# Shaping a minibinder against a DUF3223 protein

The target was a DUF3223 domain-containing protein from Pseudomonadota, possibly just one domain of the full protein. The binding site lay mostly on helices, with contributions from strands and loops.

Target sequence: MARGKPVVLDSISFDNQSQAHAFFQEILQRYVPGEIVSPEDSIHLTGLFKRHPSYPEKVGPGVNYFEVKPAEFGSQCFCAVLMDGSKEGFSYKKCVTQRLD

Starting minibinder, 86 residues: SPIDYEAEFKKAIKKMSTKELEELGIHLAKNEPALLLPQPEGMTDKEYKDFLVDLKLLGDDYIQMVKDELKRRAKNKKKGGKNNDN

Predicted complex (target, then binder):
Amino acid sequence: MARGKPVVLDSISFDNQSQAHAFFQEILQRYVPGEIVSPEDSIHLTGLFKRHPSYPEKVGPGVNYFEVKPAEFGSQCFCAVLMDGSKEGFSYKKCVTQRLD
Amino acid sequence: SPIDYEAEFKKAIKKMSTKELEELGIHLAKNEPALLLPQPEGMTDKEYKDFLVDLKLLGDDYIQMVKDELKRRAKNKKKGGKNNDN
Repeated sequence: MARGKPVVLDSISFDNQSQAHAFFQEILQRYVPGEIVSPEDSIHLTGLFKRHPSYPEKVGPGVNYFEVKPAEFGSQCFCAVLMDGSKEGFSYKKCVTQRLD
Repeated sequence: SPIDYEAEFKKAIKKMSTKELEELGIHLAKNEPALLLPQPEGMTDKEYKDFLVDLKLLGDDYIQMVKDELKRRAKNKKKGGKNNDN
């Protein structure tokens, strides 16, 4: 079952998608909208963002840092701030569940 | 055989009031769907636990289904409102 497959990042690996989901949910909950993600947490987000469905189209300028921004229903999400200053909000959930094959 | 979780979710949200549906969106965004989404009839406890995992992992897709249903209801209200009898 695809949910039982490991999630392997450059910096950390998880036995399954549920473990990866919980890990990034906890990272996200450390911040409020407008805050910049710490260097330590950003190490893991760098690897996670490479799994995003739109990553090949958006890799050109590279990521400068990550921040947190408002999202739907009073929630929040991660946002990649690229080297050219453009911003790419993304769902960690889509990155966790993305098939790479 | 796998349960069609999307179909079960769409069936469940059609039965909810608009207020309940808005609250479900909040709970999905908080990864707490079980607070408003009871176990569907005919689903085993194991299947329901797997359903809740799916709701968390694919939460964005389920939130989009909530948004689509809210939009559908808003359009029907503007056009004079239709119930299921129409």

The site combined positively charged residues (R3, K93, K94), polar ones such as H21, Q25 and S91, and the aromatic F73 beside the acidic E72. Every structure and binding effect described here was predicted by computation, not measured. Each trial began from the best design so far and was compared with it.

## Trial 1: L57F and I63V

Both changes fell in binder helix 3, where L57 rested against target R3, Q17 and H21, and I63 against target F73. Predicted binding was much weaker, and neither change was kept.

F57 met S18 instead of Q17, and V63 touched both E72 and F73. Elsewhere the binder gained contacts with target K93 and F73, so extra contacts did not guarantee a better design. The rigid ring may have fitted the leucine's space poorly, though the smaller valine could also have been responsible.

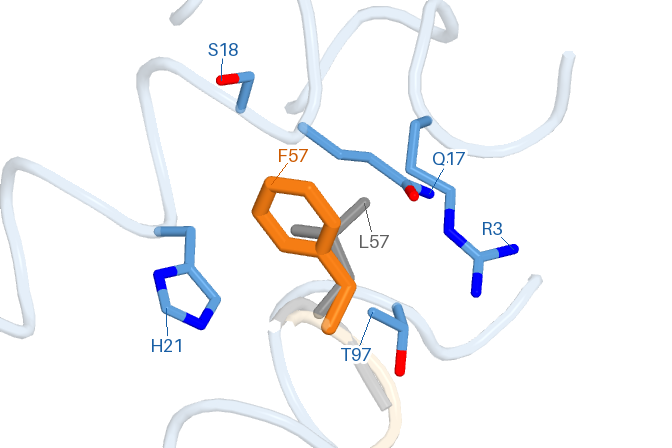
L57F with target R3, Q17, S18, H21 and T97, showing the old side chain in gray, the new one in orange and target residues in blue. Each close-up shows one of several predicted models, with close polar atoms joined by dashes; the description keeps to bonds found in a majority of the models.

## Trial 2: N31D and D60Y

N31, in a binder loop, hydrogen-bonded to target Q25, Y92 and K93. D60, in helix 3, hydrogen-bonded to target S91 and lay against K94. Computed binding hardly moved, and the starting design stayed.

D31 formed a salt bridge with K93 and hydrogen bonds to H21, Q25 and Y92. Y60 traded the S91 bond for one to T97 and leaned on K93, K94 and R99. Binder D50 gained a salt bridge to target R3, while binder K56 lost its backbone bond to H21. Gains and losses may have cancelled.

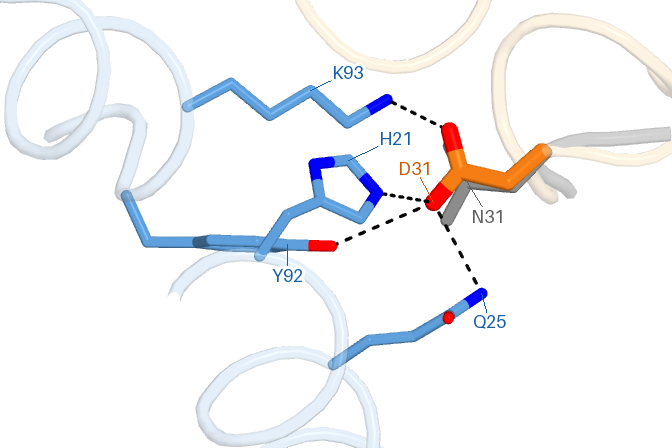
N31D with target H21, Q25, Y92 and K93.

## Trial 3: V53E

V53, in binder helix 3, only grazed target R3 and S18. Predicted binding improved, making this the best design so far.

E53 hydrogen-bonded to S18. Valine's short side chain cannot form such a bond, so the gain probably came from extending an acceptor to the serine.

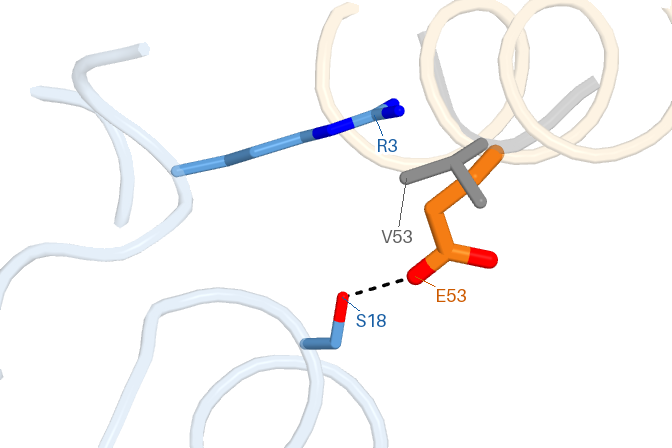
V53E with target R3 and S18.

## Trial 4: E22K and I26T

In binder helix 2, E22 skimmed target F73 and I26 sat against it. The pair ranked about the same and was not retained.

Both K22 and T26 made only marginal contact with the ring. Close packing from position 26 may have been dispensable, unless the charge reversal masked its loss.

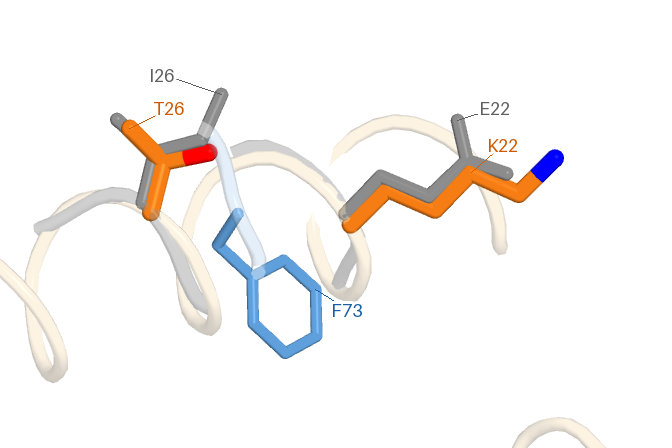
I26T and E22K with target F73.

## Trial 5: K79D

K79, late in binder helix 3, had no lasting contact with the target. Predicted binding was essentially unchanged, and lysine stayed.

D79 made none either, which probably explains why reversing the charge mattered so little.

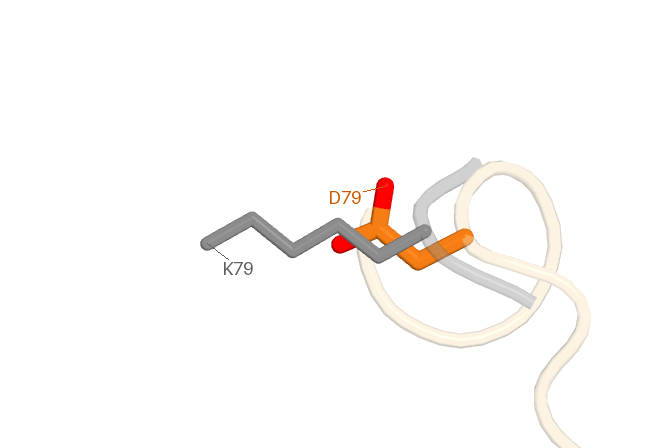
K79D, with no target residue near enough to draw.

## Trial 6: E53T and D54Q

Binder E53 held the hydrogen bond to target S18, while its neighbor D54 brushed target R3. Computed binding went down, and both changes were dropped.

T53 scarcely reached S18, and Q54 had no stable partner. Threonine can hydrogen-bond but was probably too short here. Removing two negative charges near an arginine may also have contributed.

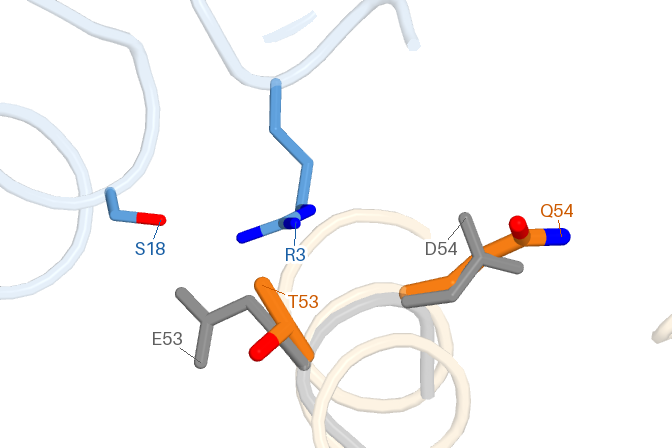
E53T and D54Q with target R3 and S18.

## Trial 7: E53Y

Here the binder glutamate bonded to target S18 was replaced on its own. The modelled interaction got far weaker, so E53 remained.

Y53 lay against target A2 and S18 without the hydrogen bond, and binder K56 and L70 gained packing on target H21 and F73, respectively. As with valine and threonine, contact alone seemed a poor substitute for glutamate's bond and charge, and the bulky ring may have added a cost.

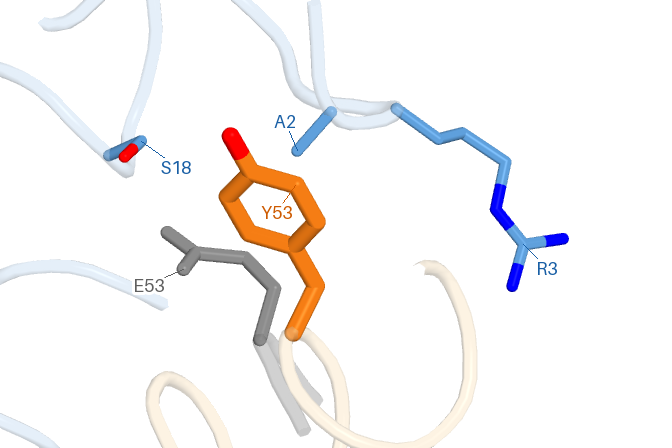
E53Y with target A2, R3 and S18.

## Trial 8: D50I and L57E

In helix 3 of the best design so far, D50 held target R3 through a salt bridge and a backbone hydrogen bond. Binder L57 nestled among target R3, Q17 and H21. The variant ranked far worse and was discarded.

No reliable bound arrangement emerged, so new contacts could not be read. Losing the salt bridge or forcing a charge into the leucine's packing site could each have been the cause.

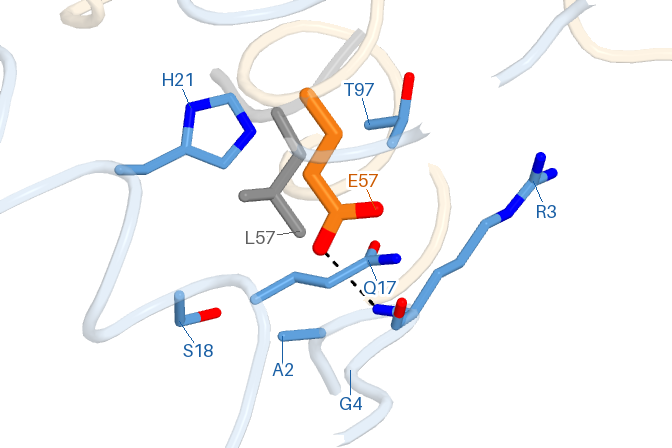
L57E with target A2, R3, G4, Q17, S18, H21 and T97.

## Trial 9: D54E

Binder D54, in faint contact with target R3, was lengthened by one carbon. Computed binding held steady, and the change was not adopted.

E54 still only grazed R3, suggesting that the same charge with more reach added nothing useful.

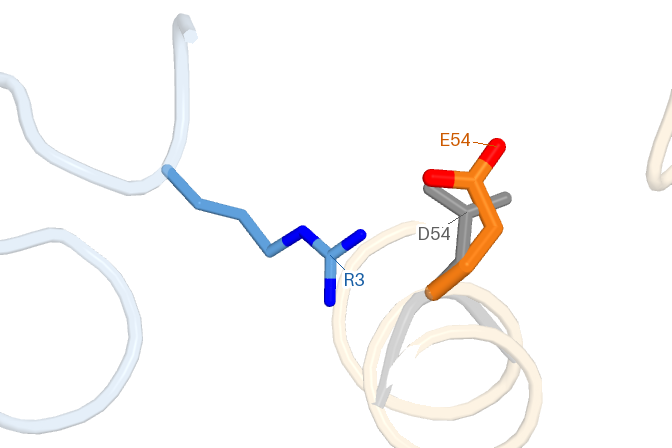
D54E with target R3.

## Trial 10: D54S and G59A

In binder helix 3, D54 lightly touched target R3, as G59 did target K93. Predicted binding was reduced, and the pair was set aside.

S54 lost the R3 contact, while A59 pressed against K93. A useful negative charge at position 54 would fit the glutamine, glutamate and serine results. However, neither neutral replacement was tried alone, and alanine's methyl group might instead have crowded K93.

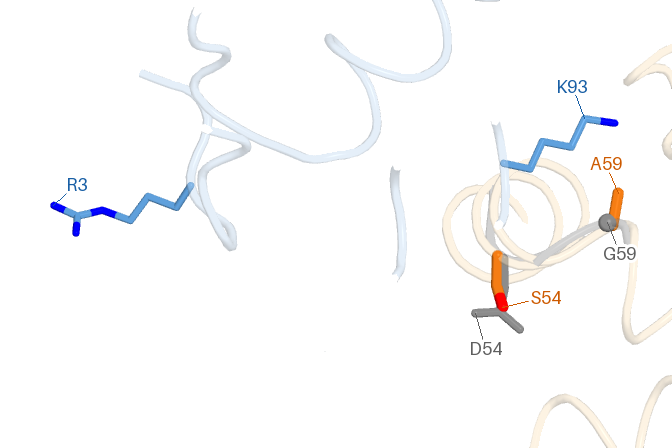
G59A and D54S with target R3 and K93.

## Trial 11: V66L

V66, in binder helix 3, just reached target F73. The modelled interaction was about as strong as before, and valine stayed.

The longer L66 did settle against the ring. Binder I26, I63 and K67 already touched F73, so further cover may have offered little.

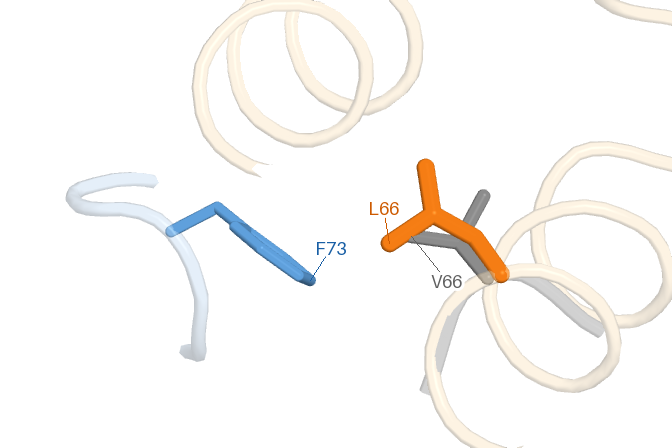
V66L with target F73.

## Trial 12: D61N

D61, in binder helix 3, had no consistent target partner. Its replacement left predicted binding about level and was not carried forward.

N61 found no partner either, so this charge apparently contributed little to the interface.

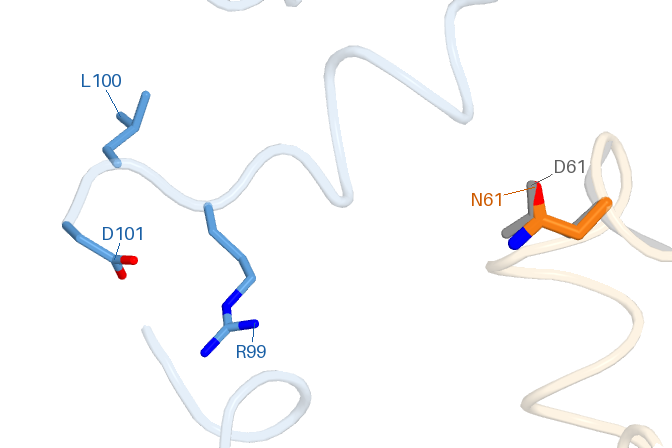
D61N with target R99, L100 and D101.

## Trial 13: Y5F

Y5, in binder helix 1, made no persistent target contact. The design ranked much the same, and tyrosine was retained.

F5 was equally uninvolved, and the missing hydroxyl presumably had no interface role.

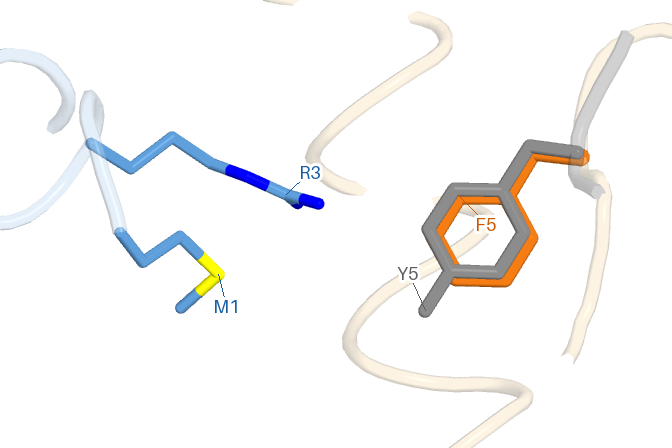
Y5F with target M1 and R3.

## Trial 14: D60N

Binder D60 hydrogen-bonded to target S91 and rested on K94. With asparagine, predicted binding was weaker, so aspartate stayed.

N60 kept both contacts and nearly the same shape, which pointed to the lost negative charge near target K93 and K94. D60Y had also removed that charge, but its new contacts or the accompanying N31D may have compensated.

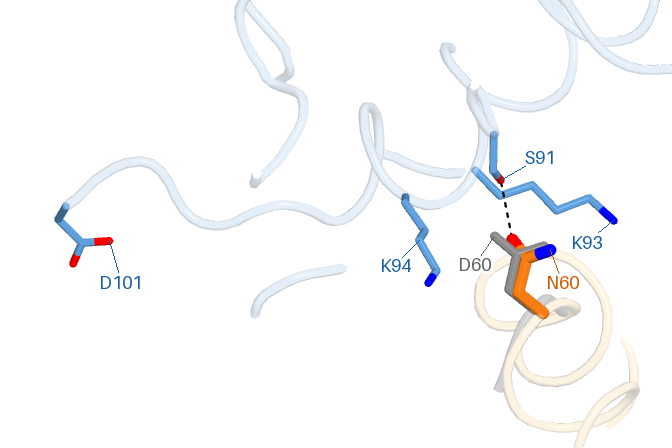
D60N with target S91, K93, K94 and D101.

## Trial 15: H27S and L36A

Neither H27, in binder helix 2, nor L36, in a binder loop, was in steady contact with the target. Computed binding went up, and both changes joined the best design so far.

S27 and A36 also lacked stable partners, so contacts did not explain the gain. Smaller side chains might have let the loop carrying binder N31 settle differently, but neither change could be credited individually.

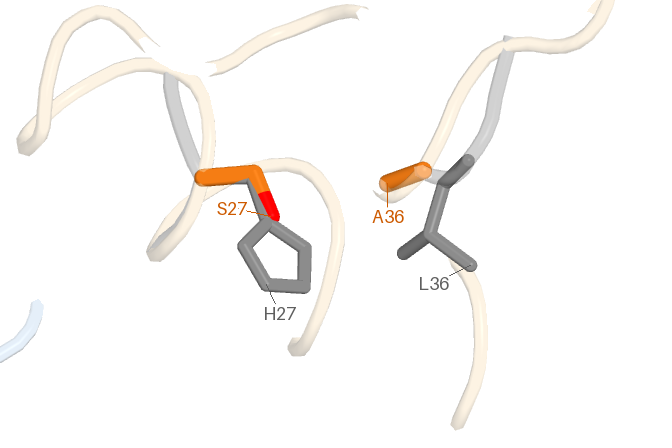
H27S and L36A, with no target residue near enough to draw.

## Trial 16: K56E

K56, in binder helix 3, made a backbone hydrogen bond to target H21. The design ranked worse, and lysine was kept.

E56 preserved that bond, leaving the loss unexplained by contacts. Another acid near binder E53 and D60 may have introduced repulsion along the helix.

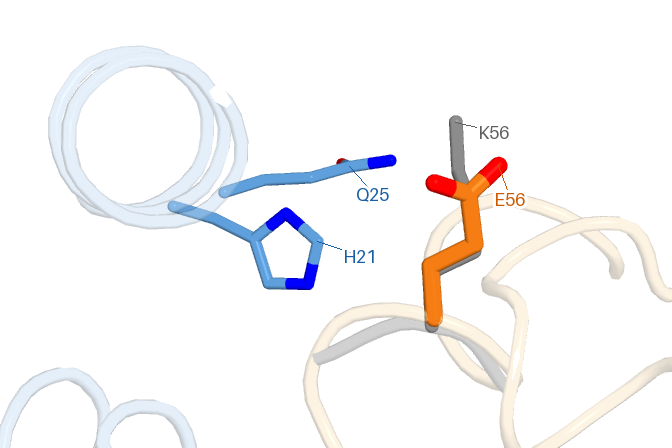
K56E with target H21 and Q25.

## Trial 17: G25V and L58N

G25, in binder helix 2, lay at the edge of target F73, and L58, in helix 3, leaned on target T97. Predicted binding was sharply reduced, and both changes were rejected.

The binder could not be placed on the target with confidence. Valine may have crowded a space suited to glycine, or asparagine may have removed needed hydrophobic packing.

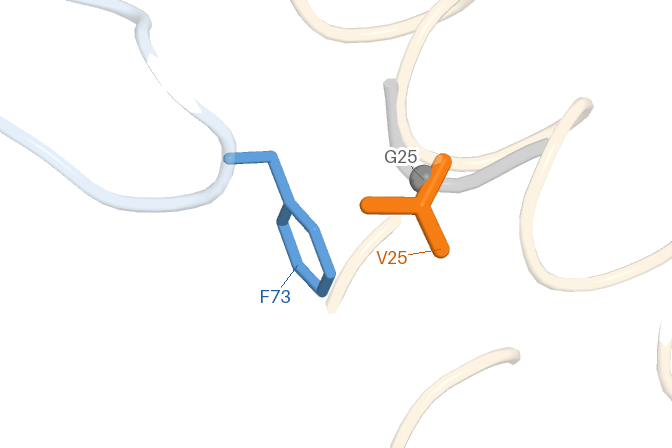
G25V with target F73.

## The final design and what the target favors

The overall best design came from trial 15 and carried H27S, L36A and V53E. It ranked far better than the start, with a confidently predicted interface.

Final sequence: SPIDYEAEFKKAIKKMSTKELEELGISLAKNEPALALPQPEGMTDKEYKDFLEDLKLLGDDYIQMVKDELKRRAKNKKKGGKNNDN

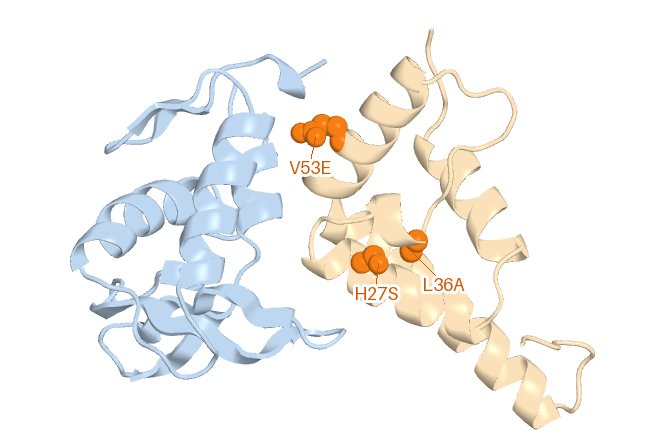
The final complex, with the target in pale blue, the binder in pale orange and side chains that differ from the start as orange spheres.

The predictions favored an interface carried mainly by binder helix 3, with acids in specific places: D50 at target R3, E53 reaching S18, and D60 beside S91 and K94. Between them, binder L57 fitted against target R3, Q17 and H21, and binder L58 against T97. Binder I26, I63 and K67 gathered around target F73, with K67 also forming a salt bridge to E72. From the loop, the polar N31 hydrogen-bonded to target Q25, Y92 and K93. Small residues at binder positions 27 and 36 were favored as a pair.

The predictions argued against short or aromatic side chains at binder position 53, simply neutralizing D60, and an acid at 56. Paired changes also suggested caution about replacing L57, L58 or I63, removing the acids at 50 and 54, or enlarging G25 and G59. Overall, well-placed charges and hydrogen bonds appeared to do more for predicted binding than additional packing.